Scientist: The target is an HPt domain-containing protein from Polaromonas: MSTQQQLFQQFLDEQRREYGRSLPGKLGQIEAQWRLAAAVPSAAEPLAQLERLAHTLAGTAGTLGYMATGHAAKALELLLQEAAQAGAGGPGLHAEIERAICCLQDSLPDAAVVPPGAPTQTPDNSPDNPKAAT

The starting minibinder is: SDIEEKVEKFQKKAESLLDKAWDFLKGPFSKKDYDILDVILDILEFKLVKLEAAAEDEDDPEEFKKILKRIRSKIEKIKKAIKKKKKKAQ

Here is the predicted structure of the unmutated complex.
């Protein structure tokens, strides 16, 4: 690996670590948005916004190497898509969404742990929408 | 003000990141590395969109909008260059 390629990987790793530090805040946004959606089940917009947050998190986290978080966010997104099709969903789907959010919390990297430094090759991930929060 | 501090901090961080990204685009890298950079720029653009919205609510938004417009232009220039590089990497 050339010196310039090493510097580029270090640059990417720095950005990946910064993103990882933002993940607890993104979970907080998701939890808050779920409380809004659950409080007004007849309103479609809070649930639609939650789906957008989950979608963005799934793609962005996955691409940046936070695979467990990406998979957990994708599982949540799929449940939210199901809830949107069912017109808010019933008590069973409500409970599944709450479990998925708990799984997402468990999927976050530990506070002191970031993904490994640049590998000798980058995993094949499609980029997704920007993260929902700074 | 709160918005002034946020815009100033964002500008410093964003321009440093974008200048480094531009320099790295002069070298050949893998499509996967460009995909990662593309996502990093999307994250930056999302922060930009939030600040643009906040600037619109200010009594005197023009200075903030000018700064944010320059940053948006740099993001779009780099995203266009990434698109070209990804085609050549194929």
């Amino acid at each position: 690996m050339s010196t310039q390629q090493q510097l580029f990987q270090q640059f990417l790793d720095e950005q990946r670590r910064e993103y990882g530090r933002s993940l607890p805040g993104k979970l907080g946004q998701i939890e808050a948005q779920w409380r809004l959606a659950a409080a007004v089940p007849s309103a479609a917009e809070p649930l639609a916004q939650l789906e957008r947050l989950a979608h963005t998190l799934a793609g962005t986290a996955g691409t940046l190497g936070y695979m467990a978080t990406g998979h957990a966010a994708k599982a949540l997104e799929l449940l939210l898509q199901e809830a949107a099709q069912a017109g808010a969903g019933g008590p069973g789907l409500h409970a599944e969404i709450e479990r998925a959010i708990c799984c997402l919390q468990d999927s976050l990297p530990d506070a002191a742990v970031v993904p490994p430094g640049a590998p000798t090759q980058t995993p094949d991930n499609s980029p997704d929408n920007p993260k929902a929060a700074t | 003000s709160d918005i002034e501090e946020k815009v100033e901090k964002f500008q410093k961080k964003a321009e440093s990141l974008l200048d480094k990204a531009w320099d790295f685009l002069k070298g050949p890298f893998s499509k996967k590395d460009y995909d990662i950079l593309d996502v990093i720029l999307d994250i930056l653009e999302f922060k930009l969109v939030k600040l643009e919205a906040a600037a619109e609510d200010e009594d005197d938004p023009e200075e903030f909008k000018k700064i944010l417009k320059r940053i948006r232009s740099k993001i779009e220039k780099i995203k266009k260059a990434i698109k070209k590089k990804k085609k050549k990497a194929q």

Colleague: All the structures and binding effects we discuss are predicted, and none is measured.

Scientist: What does D23F/V39F/F46Y do? Binder D23 grazes target Q4, V39 rests against target T60, T63 and L64, and F46 has no stable partner.

Colleague: The modelled interaction gets much weaker, so we keep the starting design. F23 and F39 find no new partners, while Y46 meets target A133. Phenylalanine may be too bulky where valine fits, though no mutation is isolated here.

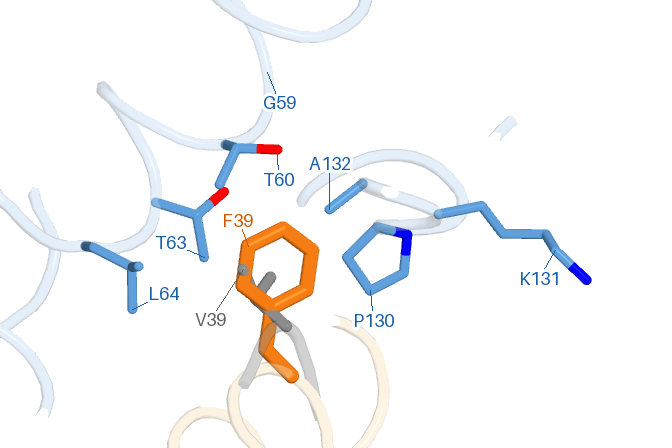
V39F beside target T60, T63 and L64, with the old side chain gray, the new one orange and target residues blue. These views use one predicted model apiece and draw its polar contacts as dashes; the text goes by what most predictions agree on, which may be fewer bonds.

Scientist: What about I43A/K50D/A53W, along the binder's second helix? I43 touches target Y19 and T60, K50 skims target Q29 and A133, and A53 makes no lasting contact.

Colleague: That is predicted to be helpful, and it becomes the working design. The binder shifts: A43 keeps target Y19, D50 meets target Q29, W53 lies against target Q49 and L53, and F46 gains target K26. The smaller alanine may let the helix settle while tryptophan covers more surface.

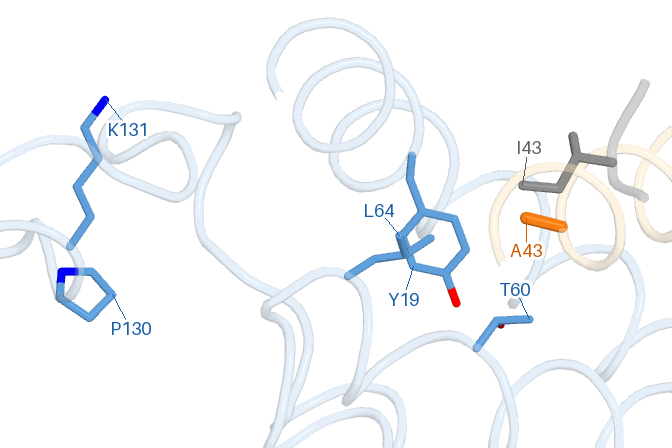
I43A near target Y19, T60 and L64.

Scientist: And A21F/I40M? In the first helix, A21 brushes target F11; in the second, I40 sits against target L12 and Q15.

Colleague: This is less likely to bind than the working design, by the model. F21 engages target F11 and M40 adds target L64, but binder D33 loses its hydrogen bond to target Q5, and I36 leaves target R16. Added bulk may disturb the neighbouring fit.

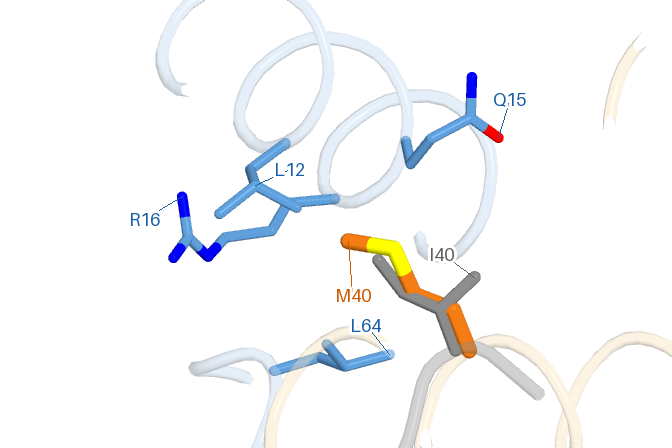
I40M among target L12, Q15, R16 and L64.

Scientist: How does F29S/V49I fare? Binder F29, in the loop, covers target Q4, Q5 and F8, while V49 has no regular partner.

Colleague: It is predicted to be harmful. S29 retains only target F8, and although I49 reaches target R52, that probably cannot replace the broad surface of the loop's aromatic ring.

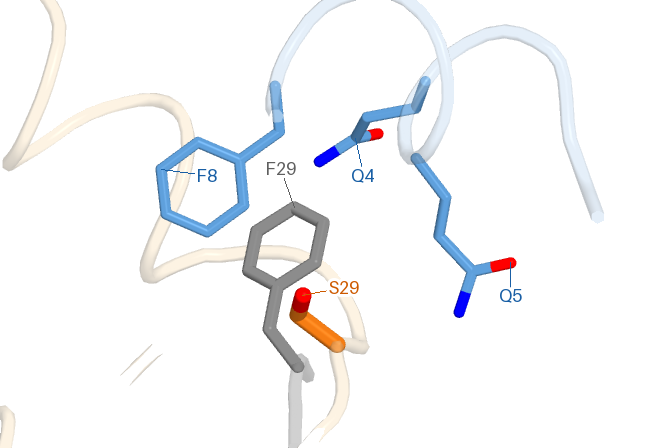
F29S beside target Q4, Q5 and F8.

Scientist: Suppose we take F29M/F46H. Besides that loop ring, it replaces binder F46, which now contacts target K26, Q29, L53 and T56.

Colleague: The modelled interaction gets far weaker. In a shifted pose, M29 has no stable contact and H46 hydrogen-bonds to target T60 instead. A polar bond seems poor compensation for losing packing at both sites.

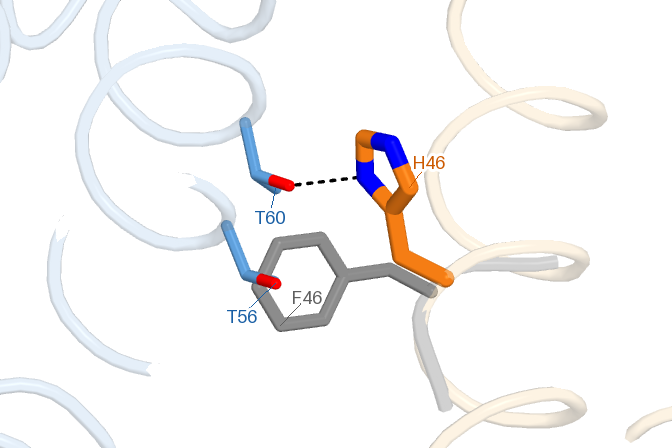
F46H with target T56 and T60, the old binder overlaid on the new pose.

Scientist: What happens with F24M/W53Q? Binder F24 nestles against target L7, F8 and F11, and W53 against target Q49 and L53.

Colleague: The pair is predicted to be very damaging. The binder adopts a different pose, with M24 touching only target F8 and Q53 disengaged. The two rings plausibly anchor opposite ends of the interface.

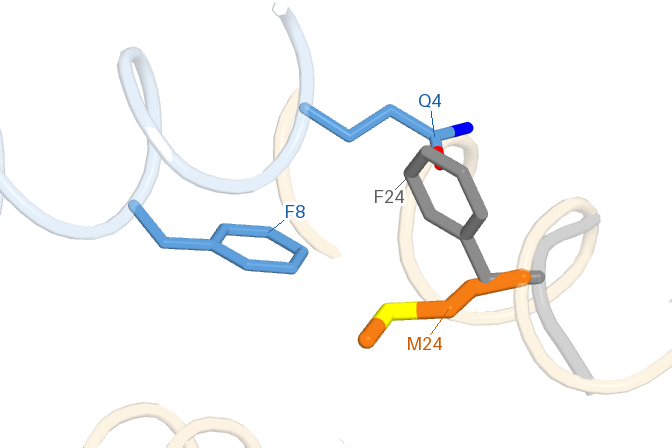
F24M near target Q4 and F8, with the old binder superimposed on the new pose.

Scientist: And K13R/L37A? Binder K13 forms a salt bridge with target E18, and L37 leans on target F8.

Colleague: By the model, binding is much less likely. R13 preserves the salt bridge, whereas A37 only grazes target F8 and L12. That points to lost leucine packing as the likelier cause.

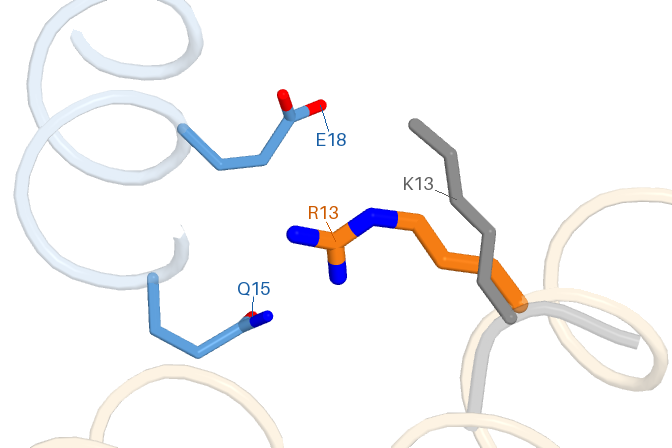
K13R beside target Q15 and E18.

Scientist: What of K13Y/F29E/I36A? It changes that same lysine, the loop ring on target Q4, Q5 and F8, and binder I36, which contacts target L12 and R16.

Colleague: This is predicted to be very harmful. The binder moves, Y13 trades the salt bridge for a hydrogen bond to target Q15, E29 disengages, and A36 makes only glancing contacts. Stripping away hydrophobic surface probably contributes.

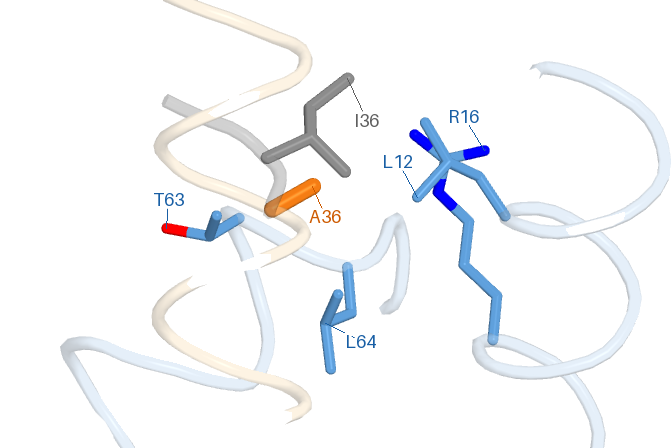
I36A among target L12, R16, T63 and L64.

Scientist: How about F46R/D50Y? Both binder residues touch target Q29, and F46 also covers target K26, L53 and T56.

Colleague: The modelled interaction gets weaker. As the pose shifts, R46 keeps only target T56, and Y50 meets P130 and K131 in the target's tail. Charged arginine may suit this partly nonpolar patch less than phenylalanine does.

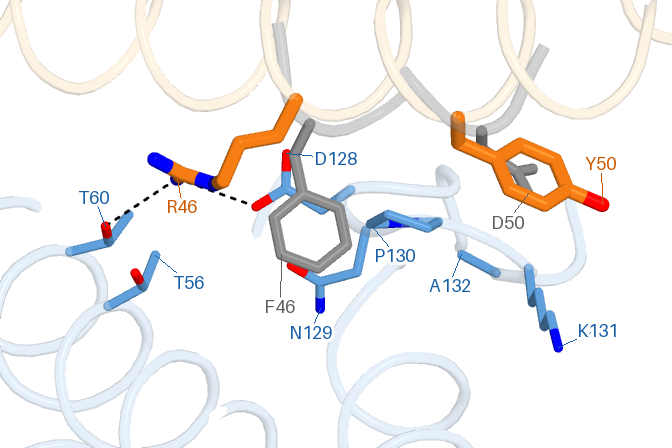
F46R/D50Y near target T56, P130 and K131, with the old binder placed on the new pose.

Scientist: Then L37V/F46W/D50H? That alters the same pair around target Q29, plus the binder leucine on target F8.

Colleague: The model makes this design less likely to bind. V37 and H50 keep their partners, while W46 adds target I30 and L57 and hydrogen-bonds to target Q29. However, contacts elsewhere with target Q5, L12 and R16 drop away, perhaps outweighing the local gain.

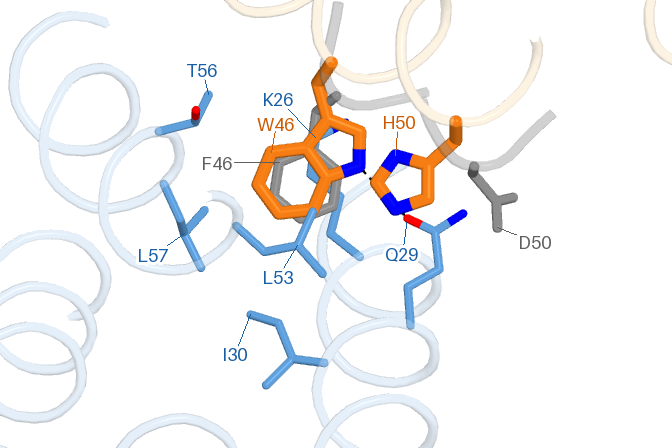
F46W/D50H with target K26, Q29, I30, L53, T56 and L57.

Scientist: And F24M/D33N/D42E? Binder F24 covers target L7, F8 and F11, D33 hydrogen-bonds to target Q5 and Q9, and D42 lightly brushes target T56 and T60.

Colleague: Together they are predicted to be highly damaging. The binder cannot be placed reliably, so there are no contacts to explain why.

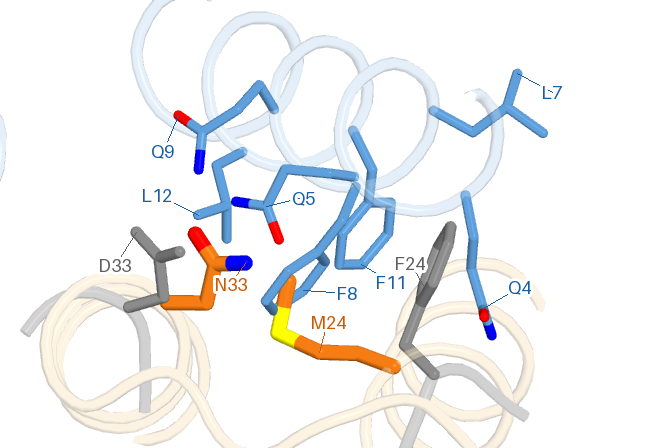
F24M/D33N near target Q5, L7, F8, Q9 and F11, with the variant overlaid on the earlier design's pose.

Scientist: What about D33N/V49L? The binder's aspartate has those same hydrogen bonds, and V49 makes no persistent contact.

Colleague: This is far less likely to bind, by the model, and its placement is also uncertain. Both designs share D33N, so a carboxylate may matter here. Asparagine replaces an accepting oxygen with a donor group, though neither design isolates that mutation.

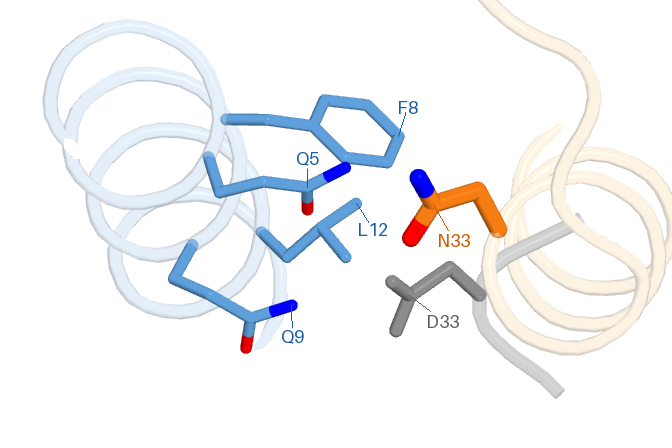
D33N beside target Q5, F8, Q9 and L12.

Scientist: What does D33E/F46W give? Binder D33 bonds to target Q5 and Q9 and touches target F8; F46 occupies the patch around target L53.

Colleague: It is predicted to be tolerated, with essentially no change, so the working design stays. E33 keeps target F8 and Q9, which fits a preference for a carboxylate, and W46 again bonds to target Q29. Tryptophan thus looks acceptable, suggesting that L37V or D50H contributes to the loss with L37V/F46W/D50H.

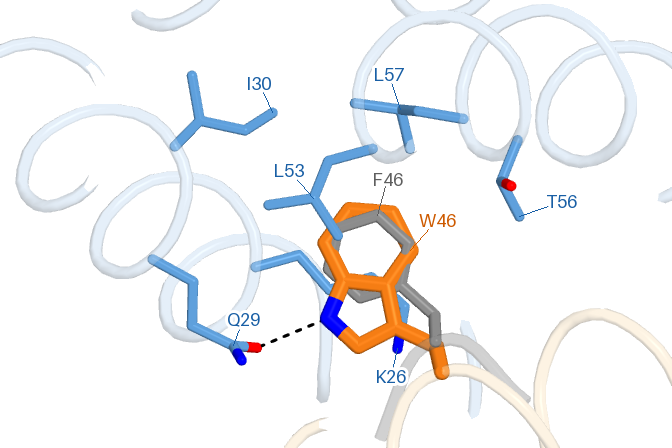
F46W against target K26, Q29, L53, T56 and L57.

Scientist: How does L17F/K20F/I40N turn out? Binder L17 touches target F11 and Q15, K20 lies along target F11, and I40 meets target L12 and Q15.

Colleague: The modelled interaction gets much weaker, with no dependable pose. Burying polar asparagine beside target L12 could be costly, as could crowding target F11 with rings, but both are conjecture.

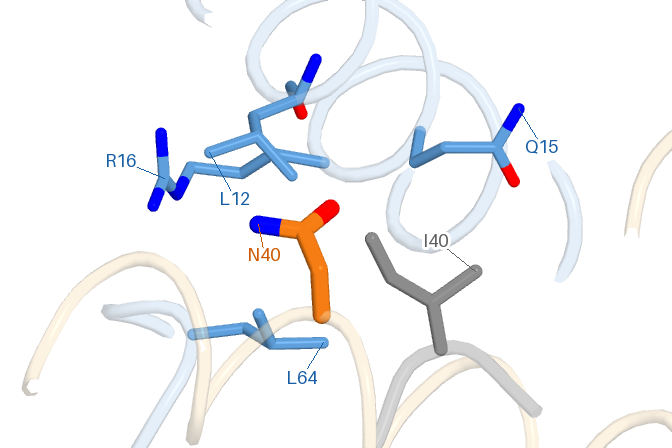
I40N near target L12, Q15, R16 and L64.

Scientist: And K13M/I40L, replacing the binder's salt bridge to target E18 and its isoleucine on target L12 and Q15?

Colleague: That is predicted to be strongly harmful. M13 loses contact, L40 exchanges target L12 for target L64, and binder I36 leaves target R16. Either the missing charge or leucine's different branching could be responsible.

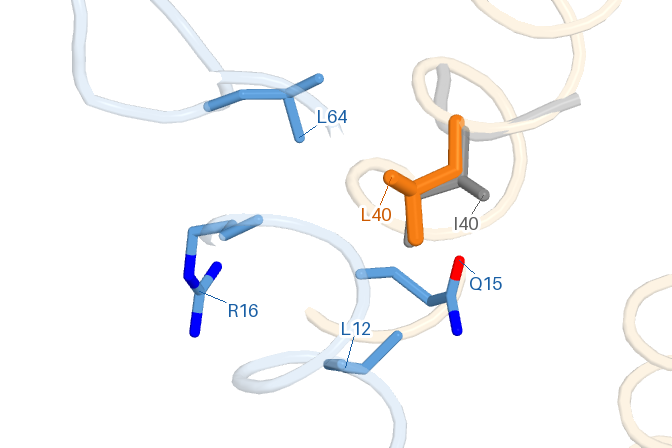
I40L among target L12, Q15, R16 and L64.

Scientist: What comes of K20R/I36F/L37E? Binder K20 rests on target F11, I36 on target L12 and R16, and L37 on target F8.

Colleague: Binding becomes far less likely in the model, and no trustworthy arrangement emerges. A negative charge against target F8 is a reasonable suspect, but there are no contacts to confirm it.

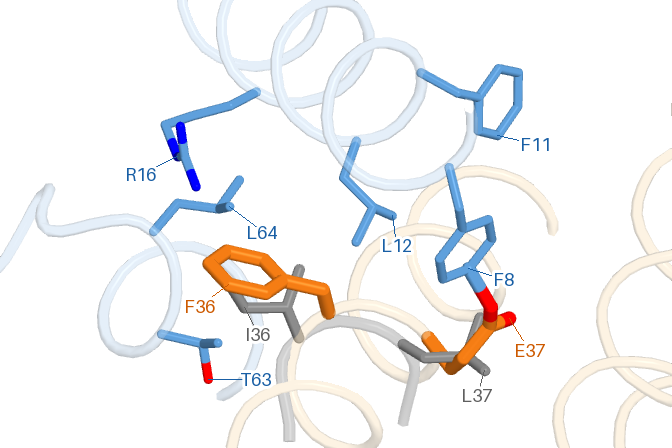
I36F/L37E near target F8, F11, L12 and R16.

Scientist: How about F24L/I40A? These shrink the binder's ring on target L7, F8 and F11 and its isoleucine on target L12 and Q15.

Colleague: They are predicted to be severely damaging. The binder shifts, L24 touches target Q4 and F8, and A40 loses its hold. A new salt bridge from binder K47 to target E18 apparently cannot offset the missing packing.

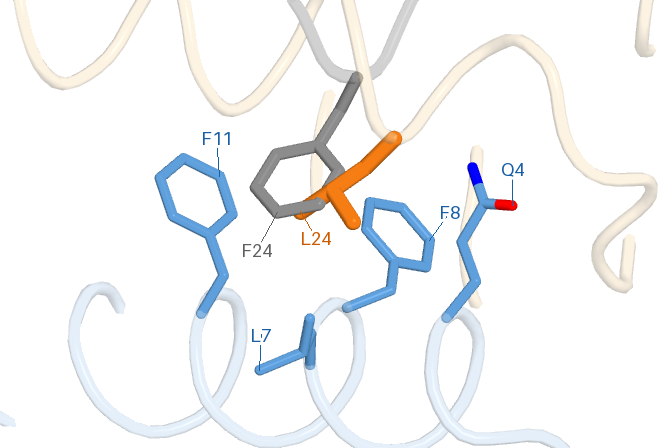
F24L beside target Q4, L7, F8 and F11.

Scientist: And G27L/D50S? Binder G27, in the loop, scarcely reaches target Q4, while D50 sits against target Q29.

Colleague: The modelled interaction gets much stronger, and this becomes the working design. L27 packs against target Q4, and S50 hydrogen-bonds to target Q29. Binder L37 also gains target L12, and W53 gains target R52. Both ends of the interface seem to fit better, though neither mutation can take sole credit.

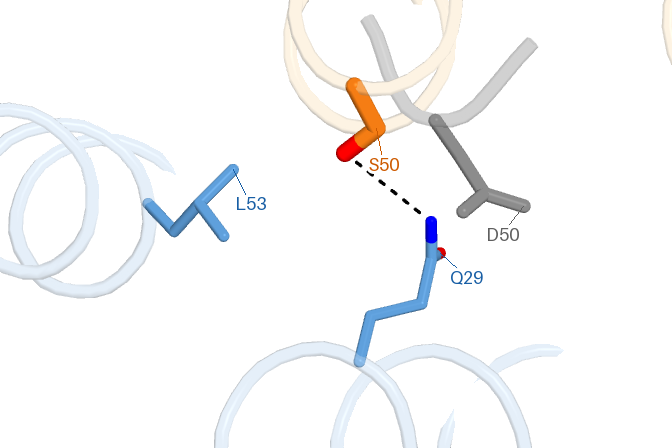
D50S with target Q29 and L53.

Scientist: Which design is best overall?

Colleague: That one, carrying G27L/I43A/K50S/A53W relative to the start. It is far more likely to bind, by the model, and its interface is confidently predicted. Its sequence is: SDIEEKVEKFQKKAESLLDKAWDFLKLPFSKKDYDILDVILDALEFKLVSLEWAAEDEDDPEEFKKILKRIRSKIEKIKKAIKKKKKKAQ

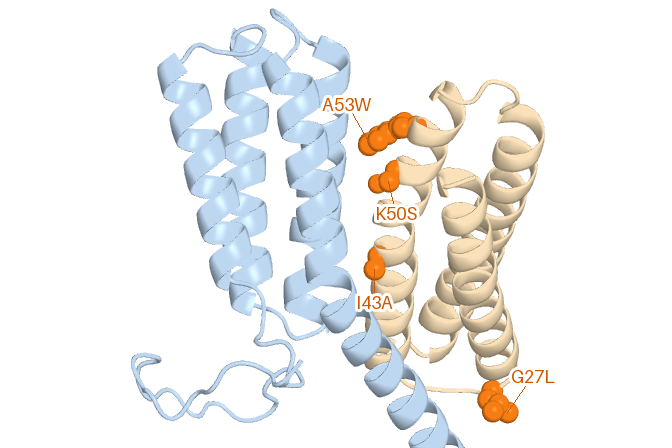
The whole final complex, target pale blue and binder pale orange, with side chains that differ from the start as orange spheres.

Scientist: So what does this target want from a binder?

Colleague: The predictions favor hydrophobic cover over target F8, F11 and L12, supplied by binder rings F24 and F29 and aliphatic L17, I36, L37 and I40. Nearby, they favor an acidic residue at binder position 33 facing target Q9, and leucine at 27 against target Q4. Further along, they favor compact binder V39 and A43 near target T60, a large aromatic at 46 and tryptophan at 53 around target L53, and serine at 50 bonding to target Q29.

Since the mutations come in groups, these preferences are inferences. They argue against trimming the hydrophobic anchors, making them polar or charged, enlarging binder V39, or removing the charge of binder K13 or D33.